An isoleucine in a surface loop lies within reach of three binder side chains at this site, on a protein face otherwise crowded with lysines. The target is a rhodanese-related sulfurtransferase from Lishizhenia, possibly a single domain of it, and the binder is a nanobody. All structures and effects on binding described here come from computation, not experiment.

Target sequence: MGLLQKLFGPKTDFQALKDKGAILLDVRNPGEVKSAGIKAAINIPLQNLSSKEITKLKSKNKPVVCVCASGVRSNMAKSKLKAAGIDAYNGGAWSRMKPYFG

Starting nanobody: EVQLVESGGGLVQAGGSLRLSCAASGSIADSLQMRWYRQAPGKQRELVASITSSGITYYVDSVKGRFTISRDNAENTLYLQMNSLKPEDTAVYYCWDYDLVSPDGEYWGQGTQVTVSS

A model of the two together, with the target as the first chain:
């Protein structure tokens, strides 16, 4: 990684996204969320993230931060939402978002 | 501010049915997800059922096949139909709604008591 990339590649500011009213979307299966998760997160499993759900999310006109267990499913969710024109971000593991979303 | 008011709780014998209602003071048409939780004495509040804006439902295993969550956007009301009630279903039942204007993105109702006698 070059020096210029280190100087100009800032990390995602999740606090700023929360301050803008970002929606936290947990794409894990409900059994995973039941045992551990953030209550304020909306839970829609990745396989159920249909065009109907995406349309409703888009209508809120807010950033969306996607989370899951490790970041893989949430990266896929982020890509799906971005393709629909949503300002979406990968928050990685759900526990990483506790300081921002509760 | 949206307020949620639960009703329909009461005392019922095992095997009986109850229908819980959660009336919202504002429109629920744009709610991303609504949920029912319950809290038995001495236990933590637990999820019972959830429903998304498009009608995708989830039920915990202990109530699956006996409980049905539904929402009526025209009446701004969330329902929980509870059939084949068991003493272990005894709890205070709470309605939950996600709302972007809340500090934590959620609203809670005050709860309605369900007591199932053997």
């Amino acid at each position: 990684m070059g020096l210029l990339q280190k100087l100009f590649g800032p990390k995602t500011d999740f606090q700023a996204l929360k301050d803008k009213g970002a929606i936290l979307l947990d794409v894990r299966n409900p059994g995973e969320v039941k045992s551990a998760g953030i209550k304020a997160a909306i839970n829609i499993p990745l396989q159920n993230l249909s065009s109907k759900e995406i349309t409703k999310l888009k209508s809120k006109n807010k950033p969306v931060v996607c989370v899951c267990a490790s970041g893989v499913r949430s990266n896929m969710a982020k890509s799906k939402l971005k393709a629909a024109g949503i300002d979406a971000y990968n928050g990685g593991a759900w526990s990483r978002m506790k300081p921002y979303f509760g | 501010e949206v307020q949620l008011v639960e009703s329909g709780g009461g005392l019922v014998q095992a095997g009986g049915s109850l229908r819980l209602s959660c009336a919202a003071s504002g429109s629920i048409a744009d709610s991303l997800q609504m949920r029912w939780y319950r809290q038995a004495p001495g236990k933590q509040r637990e999820l019972v059922a959830s429903i998304t804006s498009s009608g995708i439902t989830y039920y915990v295993d202990s109530v699956k096949g006996r409980f049905t969550i539904s929402r009526d956007n025209a009446e701004n009301t969330l329902y929980l139909q509870m059939n084949s009630l068991k003493p272990e279903d005894t709890a205070v039942y709470y309605c939950w709604d996600y709302d972007l204007v809340s500090p934590d993105g959620e609203y809670w109702g005050q709860g309605t008591q369900v007591t199932v006698s053997s």

Residues are numbered sequentially along each chain, without an antibody scheme. That isoleucine is the target's I42, met by the nanobody's L32, Q33 and Y98. Each candidate mutates the parent sequence, meaning the best design so far, and its mutations carry forward only if it ranks better.

What does T52N do in the nanobody's CDR2?

Result: The candidate ranks far worse than the parent sequence. T52 rests against the target's helical E53 and hydrogen-bonds to it, whereas the asparagine version cannot be placed reliably on the target. Asparagine can also donate hydrogen bonds, so the compact, branched shape of threonine may be what matters.

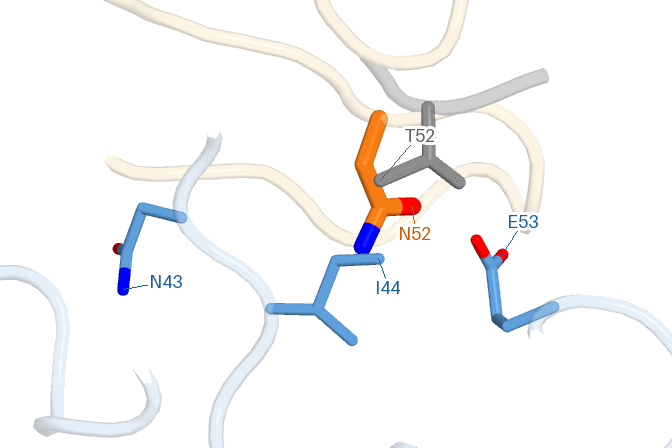
T52N, with the old side chain in gray, the new one in orange, and target residues N43, I44 and E53 in blue. The close-ups each come from a single predicted structure, whose polar contacts are dashed; the text goes by what most predictions agree on, which may be fewer bonds.

How does W96S, at the base of CDR3, fare?

Result: The modelled interface deteriorates sharply. W96 only grazes the target's K39, A40 and I42, yet with serine no dependable complex emerges. Such light contacts do not explain the loss; perhaps the large ring supports neighbouring binder side chains.

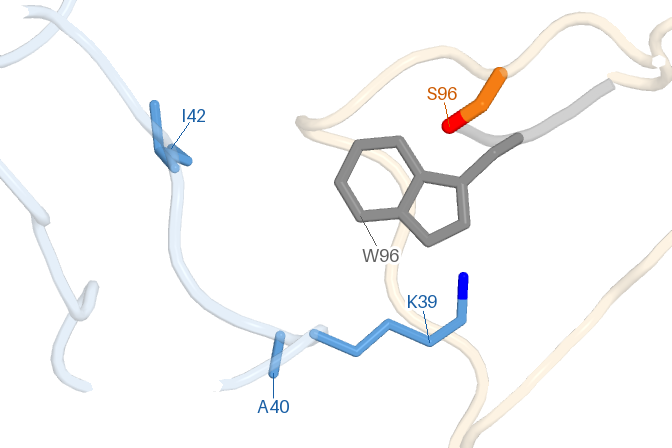
W96S beside target residues K39, A40 and I42.

What happens with T52E in CDR2?

Result: It scores far below the parent sequence. Threonine's hydrogen bond to the target's E53 gives way to an uncertain binding mode. Two glutamates could repel, but neutral asparagine also fares badly, so poor tolerance of longer side chains is the simpler inference.

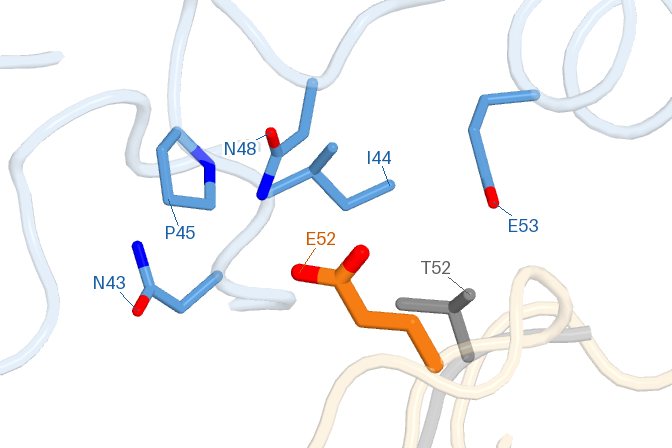
T52E with target residues N43, I44, P45, N48 and E53.

Does A29V in CDR1 make a difference?

Result: The ranking is essentially unchanged, and the parent sequence stays. Alanine and valine both just brush the target's K56, so the extra methyl groups seem to have little to engage. A new contact between binder I56 and target N48 brings no clear benefit.

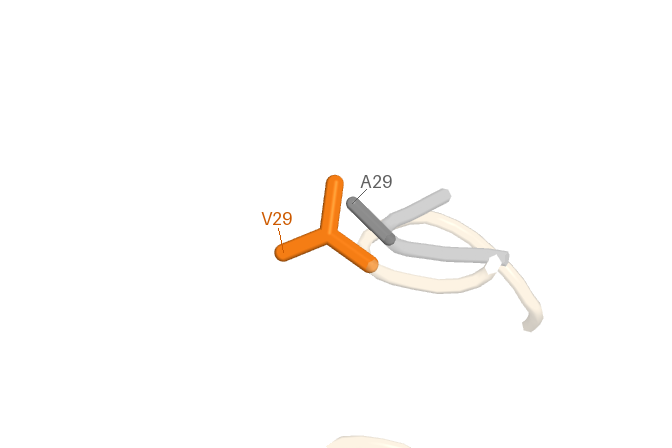
A29V, with no target residue near enough to be drawn.

What comes of P103Y in CDR3?

Result: The modelled interface improves, and this becomes the parent sequence. Proline offers a backbone hydrogen bond to the target's K18; tyrosine instead lies against K18 and A40. A ring plausibly suits the hydrocarbon stem of a lysine and the methyl of an alanine. Other shifts may contribute: binder D99 gains a salt bridge to target K60 and binder I56 reaches target N48, while binder L100 leaves target I23 and K60.

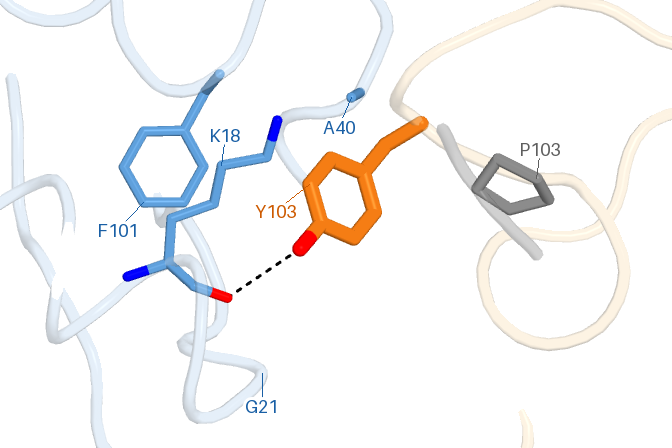
P103Y with target residues K18, G21, A40 and F101, the old binder superimposed on the new pose.

How do L32Y in CDR1 and Y103K in CDR3 behave together?

Result: The pair ranks much worse. In the parent sequence, L32 nestles among the target's I23, I42, K56, L57 and K60, and Y103 covers its K18 and A40; the mutant has no trustworthy placement. Tyrosine may crowd the leucine's niche, and lysine brings positive charge toward target K18, but the two effects cannot be separated.

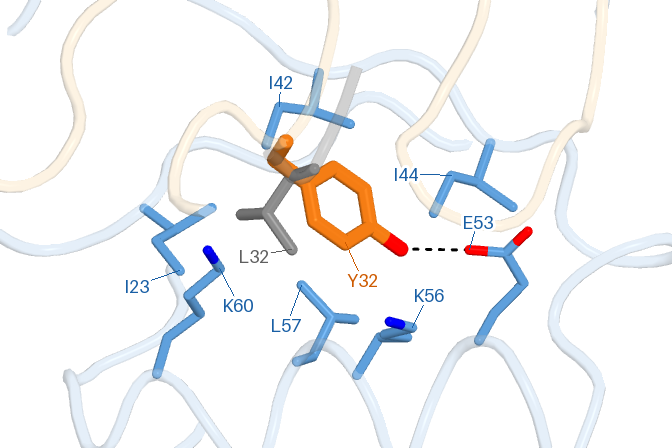
L32Y among target residues I23, I42, K56, L57 and K60.

What is the effect of S54D in CDR2?

Result: The modelled interaction gets much weaker. The S54 hydroxyl hydrogen-bonds to the target's E53, and with aspartate the complex is no longer well defined. A likely reason is that a hydrogen-bond donor becomes a negative charge facing another negative charge.

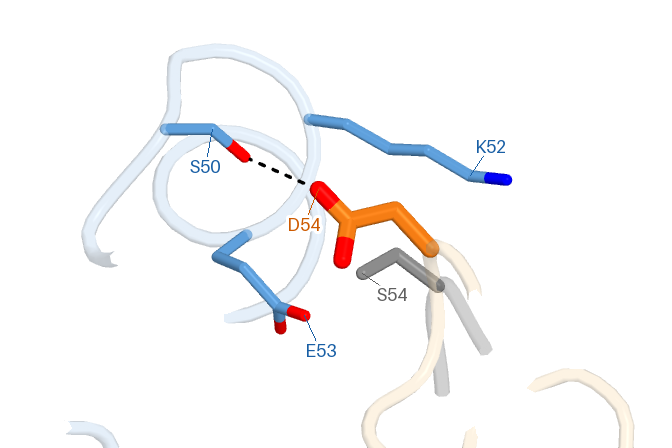
S54D near target residues S50, K52 and E53.

What about D30M in CDR1 combined with E106D in CDR3?

Result: The candidate scores about level with the parent sequence, so neither mutation is kept. M30 retains the backbone hydrogen bond to target K60, an interaction that needs no particular side chain. The shorter D106 preserves glutamate's salt bridge to target K39. With both contacts intact, little change makes sense.

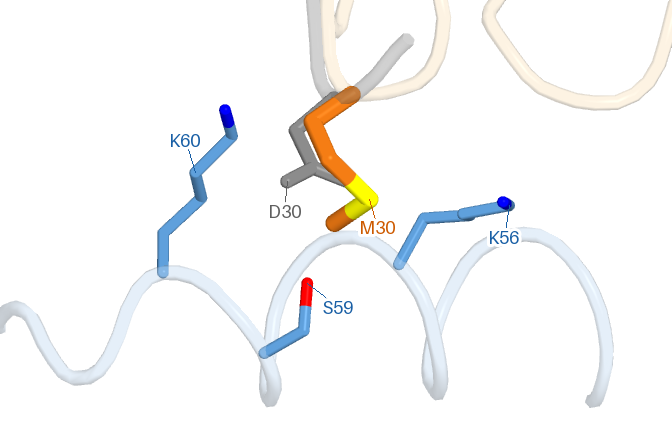
D30M alongside target residues K56, S59 and K60.

How does the design respond to L32R in CDR1?

Result: It falls far below the parent sequence in score. Leucine's fit among target I23, I42, L57 and the stems of K56 and K60 is replaced by no credible arrangement. Arginine is longer and would bring positive charge into a greasy niche edged by lysines. Taken with the L32Y pair, this suggests a need for a modestly sized hydrophobic residue.

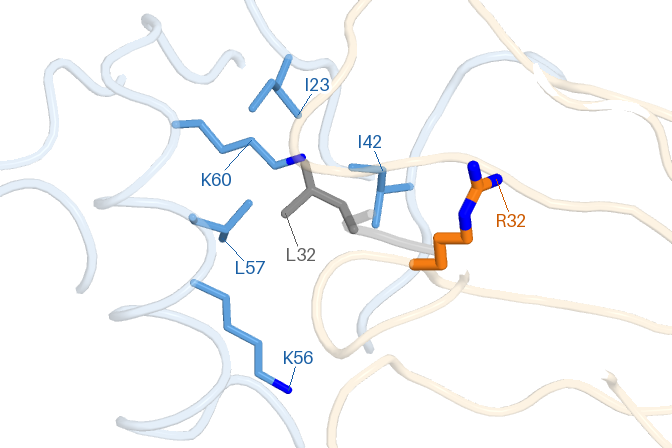
L32R surrounded by target residues I23, I42, K56, L57 and K60.

Where do R35Y in CDR1 and Y103I in CDR3 lead?

Result: The modelled interface deteriorates greatly. R35 hydrogen-bonds to the target backbone at K39 and A41, and Y103 leans on target K18 and A40; after both changes, the nanobody's position is unresolved. Tyrosine cannot reproduce arginine's array of donors, and isoleucine covers less surface than a ring. Either could be responsible.

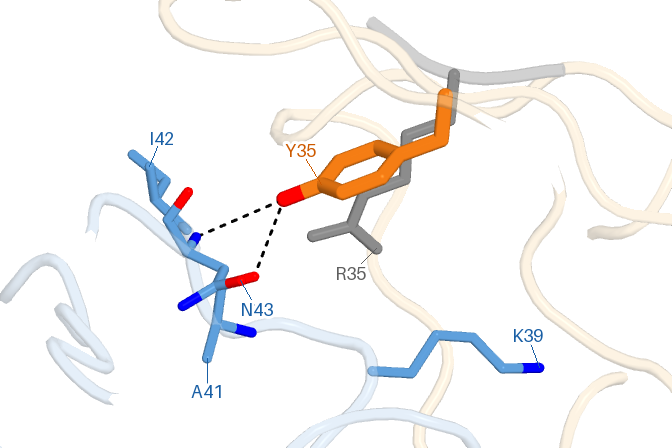
R35Y with target residues K39, A41, I42 and N43.

What does D99Y bring to CDR3?

Result: This one ranks worse. D99 forms a salt bridge with target K60, while tyrosine finds no lasting partner. Framework residue W108 picks up contact with target K39, but that apparently does not offset giving up a charge pair for an unused ring.

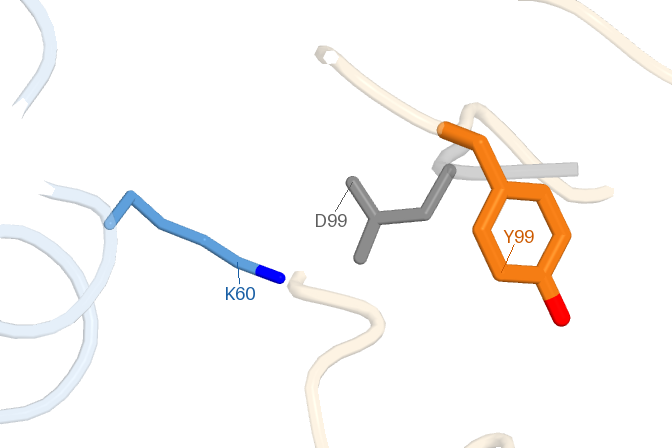
D99Y next to target residue K60.

How does Q33Y in CDR1 fare alongside D104Y in CDR3?

Result: The modelled interaction becomes far weaker, and no reliable complex is predicted. In the parent sequence, Q33 hydrogen-bonds to the backbone of target N43, while D104 has no persistent partner on the target. Replacing that amide with a bulky ring is the more obvious suspect, although neither mutation is tested alone.

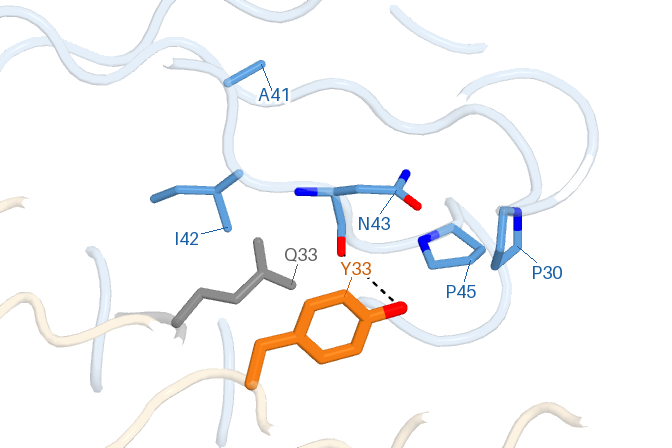
Q33Y near target residues P30, A41, I42, N43 and P45.

What follows from E106Y in CDR3?

Result: The candidate scores above the parent sequence and replaces it. Glutamate's salt bridge to target K39 is exchanged for a ring lying against K39 and A40. Exposed salt bridges compete with water, so covering nonpolar surface may be worth more here.

Elsewhere, binder L100 regains target I23 and K60, and the backbone of binder Y103 bonds to target K18. Binder R35 loses its bond to target K39, and binder D99 its bridge to target K60, so that bridge is apparently dispensable in this setting.

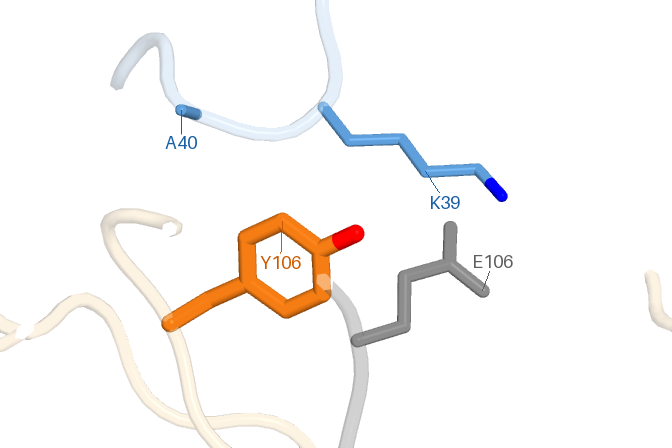
E106Y with target residues K39 and A40, the old binder overlaid on the new pose.

What does G105K do in CDR3?

Result: The modelled interface deteriorates. Glycine skims target A40, whereas lysine makes no stable contact. In CDR1, D30 loses a salt bridge to target K56 and L32 loses touch with target L57; binder L100 also leaves target K60. Gains between binder R35 and target K39, and binder D104 and target K18, do not compensate. Such scattered changes suggest that replacing glycine reshapes the loop and shifts the binder.

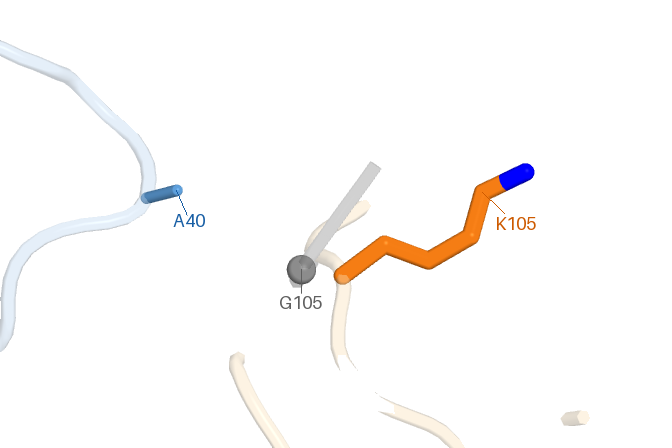
G105K beside target residue A40.

How do two CDR1 mutations, D30E and R35M, work out?

Result: Together they rank far worse, leaving the binding geometry uncertain. In the parent sequence, D30 pairs with target K56 and bonds through its backbone to target K60, while R35 bonds to the backbone of target A41. Glutamate keeps the charge, but methionine lacks arginine's donors. Since position 30 accepts methionine in an earlier pair, R35M is the likelier cause, though it is not isolated.

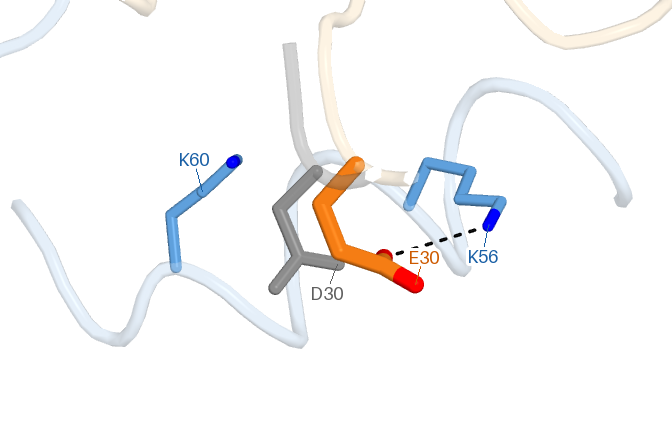
D30E with target residues K56 and K60.

What happens when L32Y in CDR1 is paired with Y58E in CDR2?

Result: The score lands far below that of the parent sequence, and the model settles on no convincing complex. L32 normally fills the niche around target I23, I42 and L57, and Y58 rests on target P30. Glutamate would forfeit a ring-on-proline contact, but its share of the loss is unknown, because every candidate that replaces L32 fares badly.

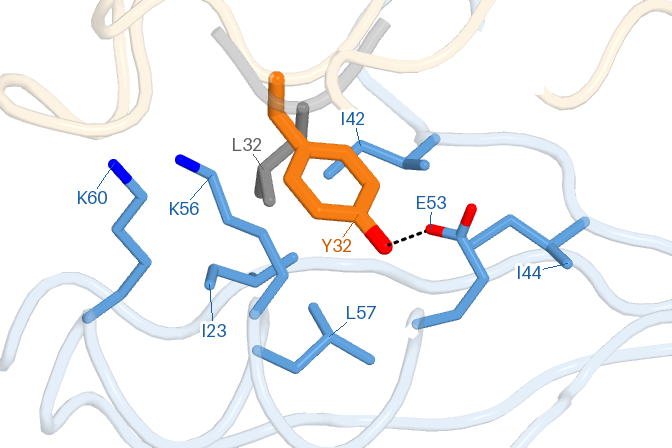
L32Y amid target residues I23, I42, I44, K56, L57 and K60.

What do Y98H and L100P do together in CDR3?

Result: The modelled interaction gets stronger, and both mutations enter the parent sequence. Histidine keeps tyrosine's contacts with target I23 and I42, while proline keeps leucine's contact with I23 but not K60. Binder Q33 now meets target I42, and binder R35 and W96 engage target K39, although binder Y103 loses its packing against target K18. A smaller ring and a stiffer loop may let the surfaces settle together, but neither mutation can take the credit alone.

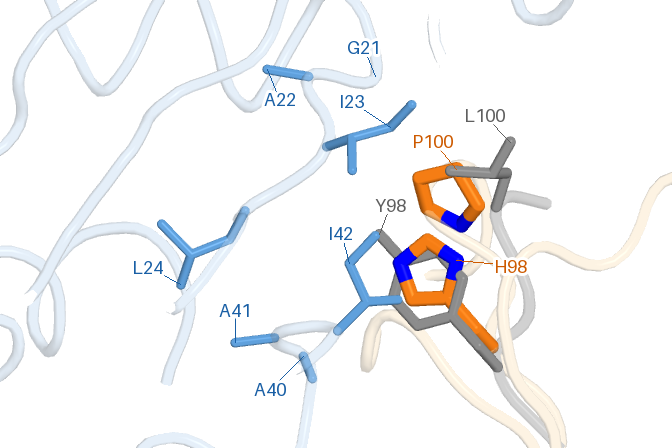
Y98H and L100P with target residues including I23, A40, A41 and I42.

How does G105S in CDR3 compare?

Result: It ranks worse than the parent sequence. Serine grazes target A40 just as glycine does, but binder H98 and P100 both lose target I23, and binder W96 loses target K39. Binder Y103 moves onto target I23 and K60, and binder D104 onto target K18. With both serine and lysine rearranging contacts, the loop probably depends on glycine's backbone freedom.

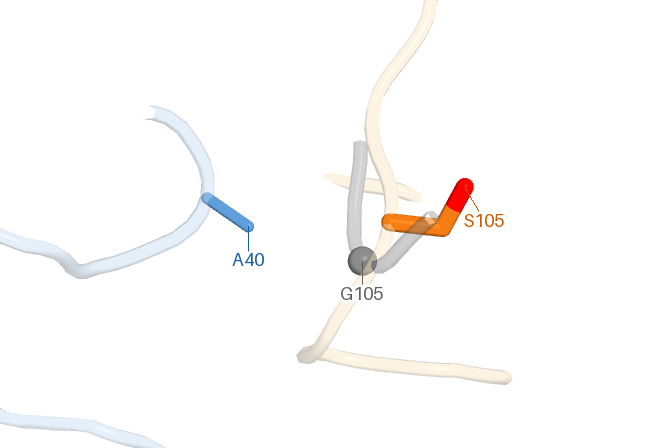
G105S next to target residue A40.

The best design overall carries Y98H, L100P, P103Y and E106Y, all in CDR3. It ranks far better than the starting nanobody, and its interface is predicted with confidence.

Final sequence: EVQLVESGGGLVQAGGSLRLSCAASGSIADSLQMRWYRQAPGKQRELVASITSSGITYYVDSVKGRFTISRDNAENTLYLQMNSLKPEDTAVYYCWDHDPVSYDGYYWGQGTQVTVSS

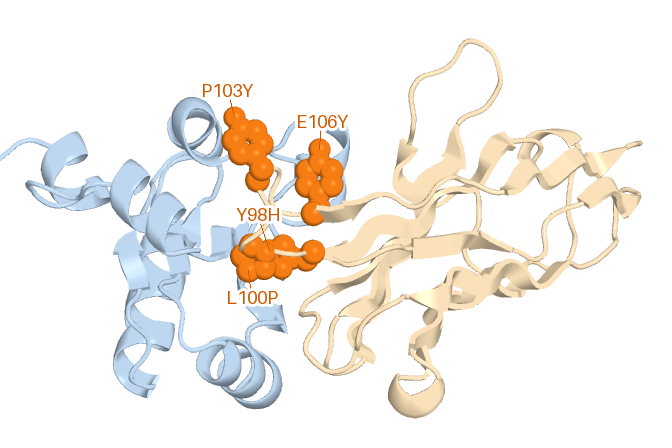
The whole final complex, with the target in pale blue, the binder in pale orange and side chains that differ from the start as orange spheres.

So what does this target want? The predictions favor a medium-sized hydrophobic residue, binder L32, in the niche formed by target I23, I42 and L57. They favor small hydroxyl side chains, binder T52 and S54, facing target E53. Binder Q33 and R35 supply hydrogen bonds to the target backbone at K39, A41 and N43, and look worth keeping, although they are only mutated in pairs.

In CDR3, the predictions favor tyrosines at 103 and 106, near target K18, K39 and A40, and the combination of H98 and P100 against target I23. Tryptophan at 96 and glycine at 105 appear to support that arrangement despite making little contact themselves.

The changes to avoid, by these predictions, are bulk or positive charge at binder position 32, longer side chains at 52, an acid at 54, a tyrosine at 99, shrinking W96 and adding a side chain at 105. The target's many lysines do not simply call for acids: at K39, the modelled interface does better with a ring than with a salt bridge.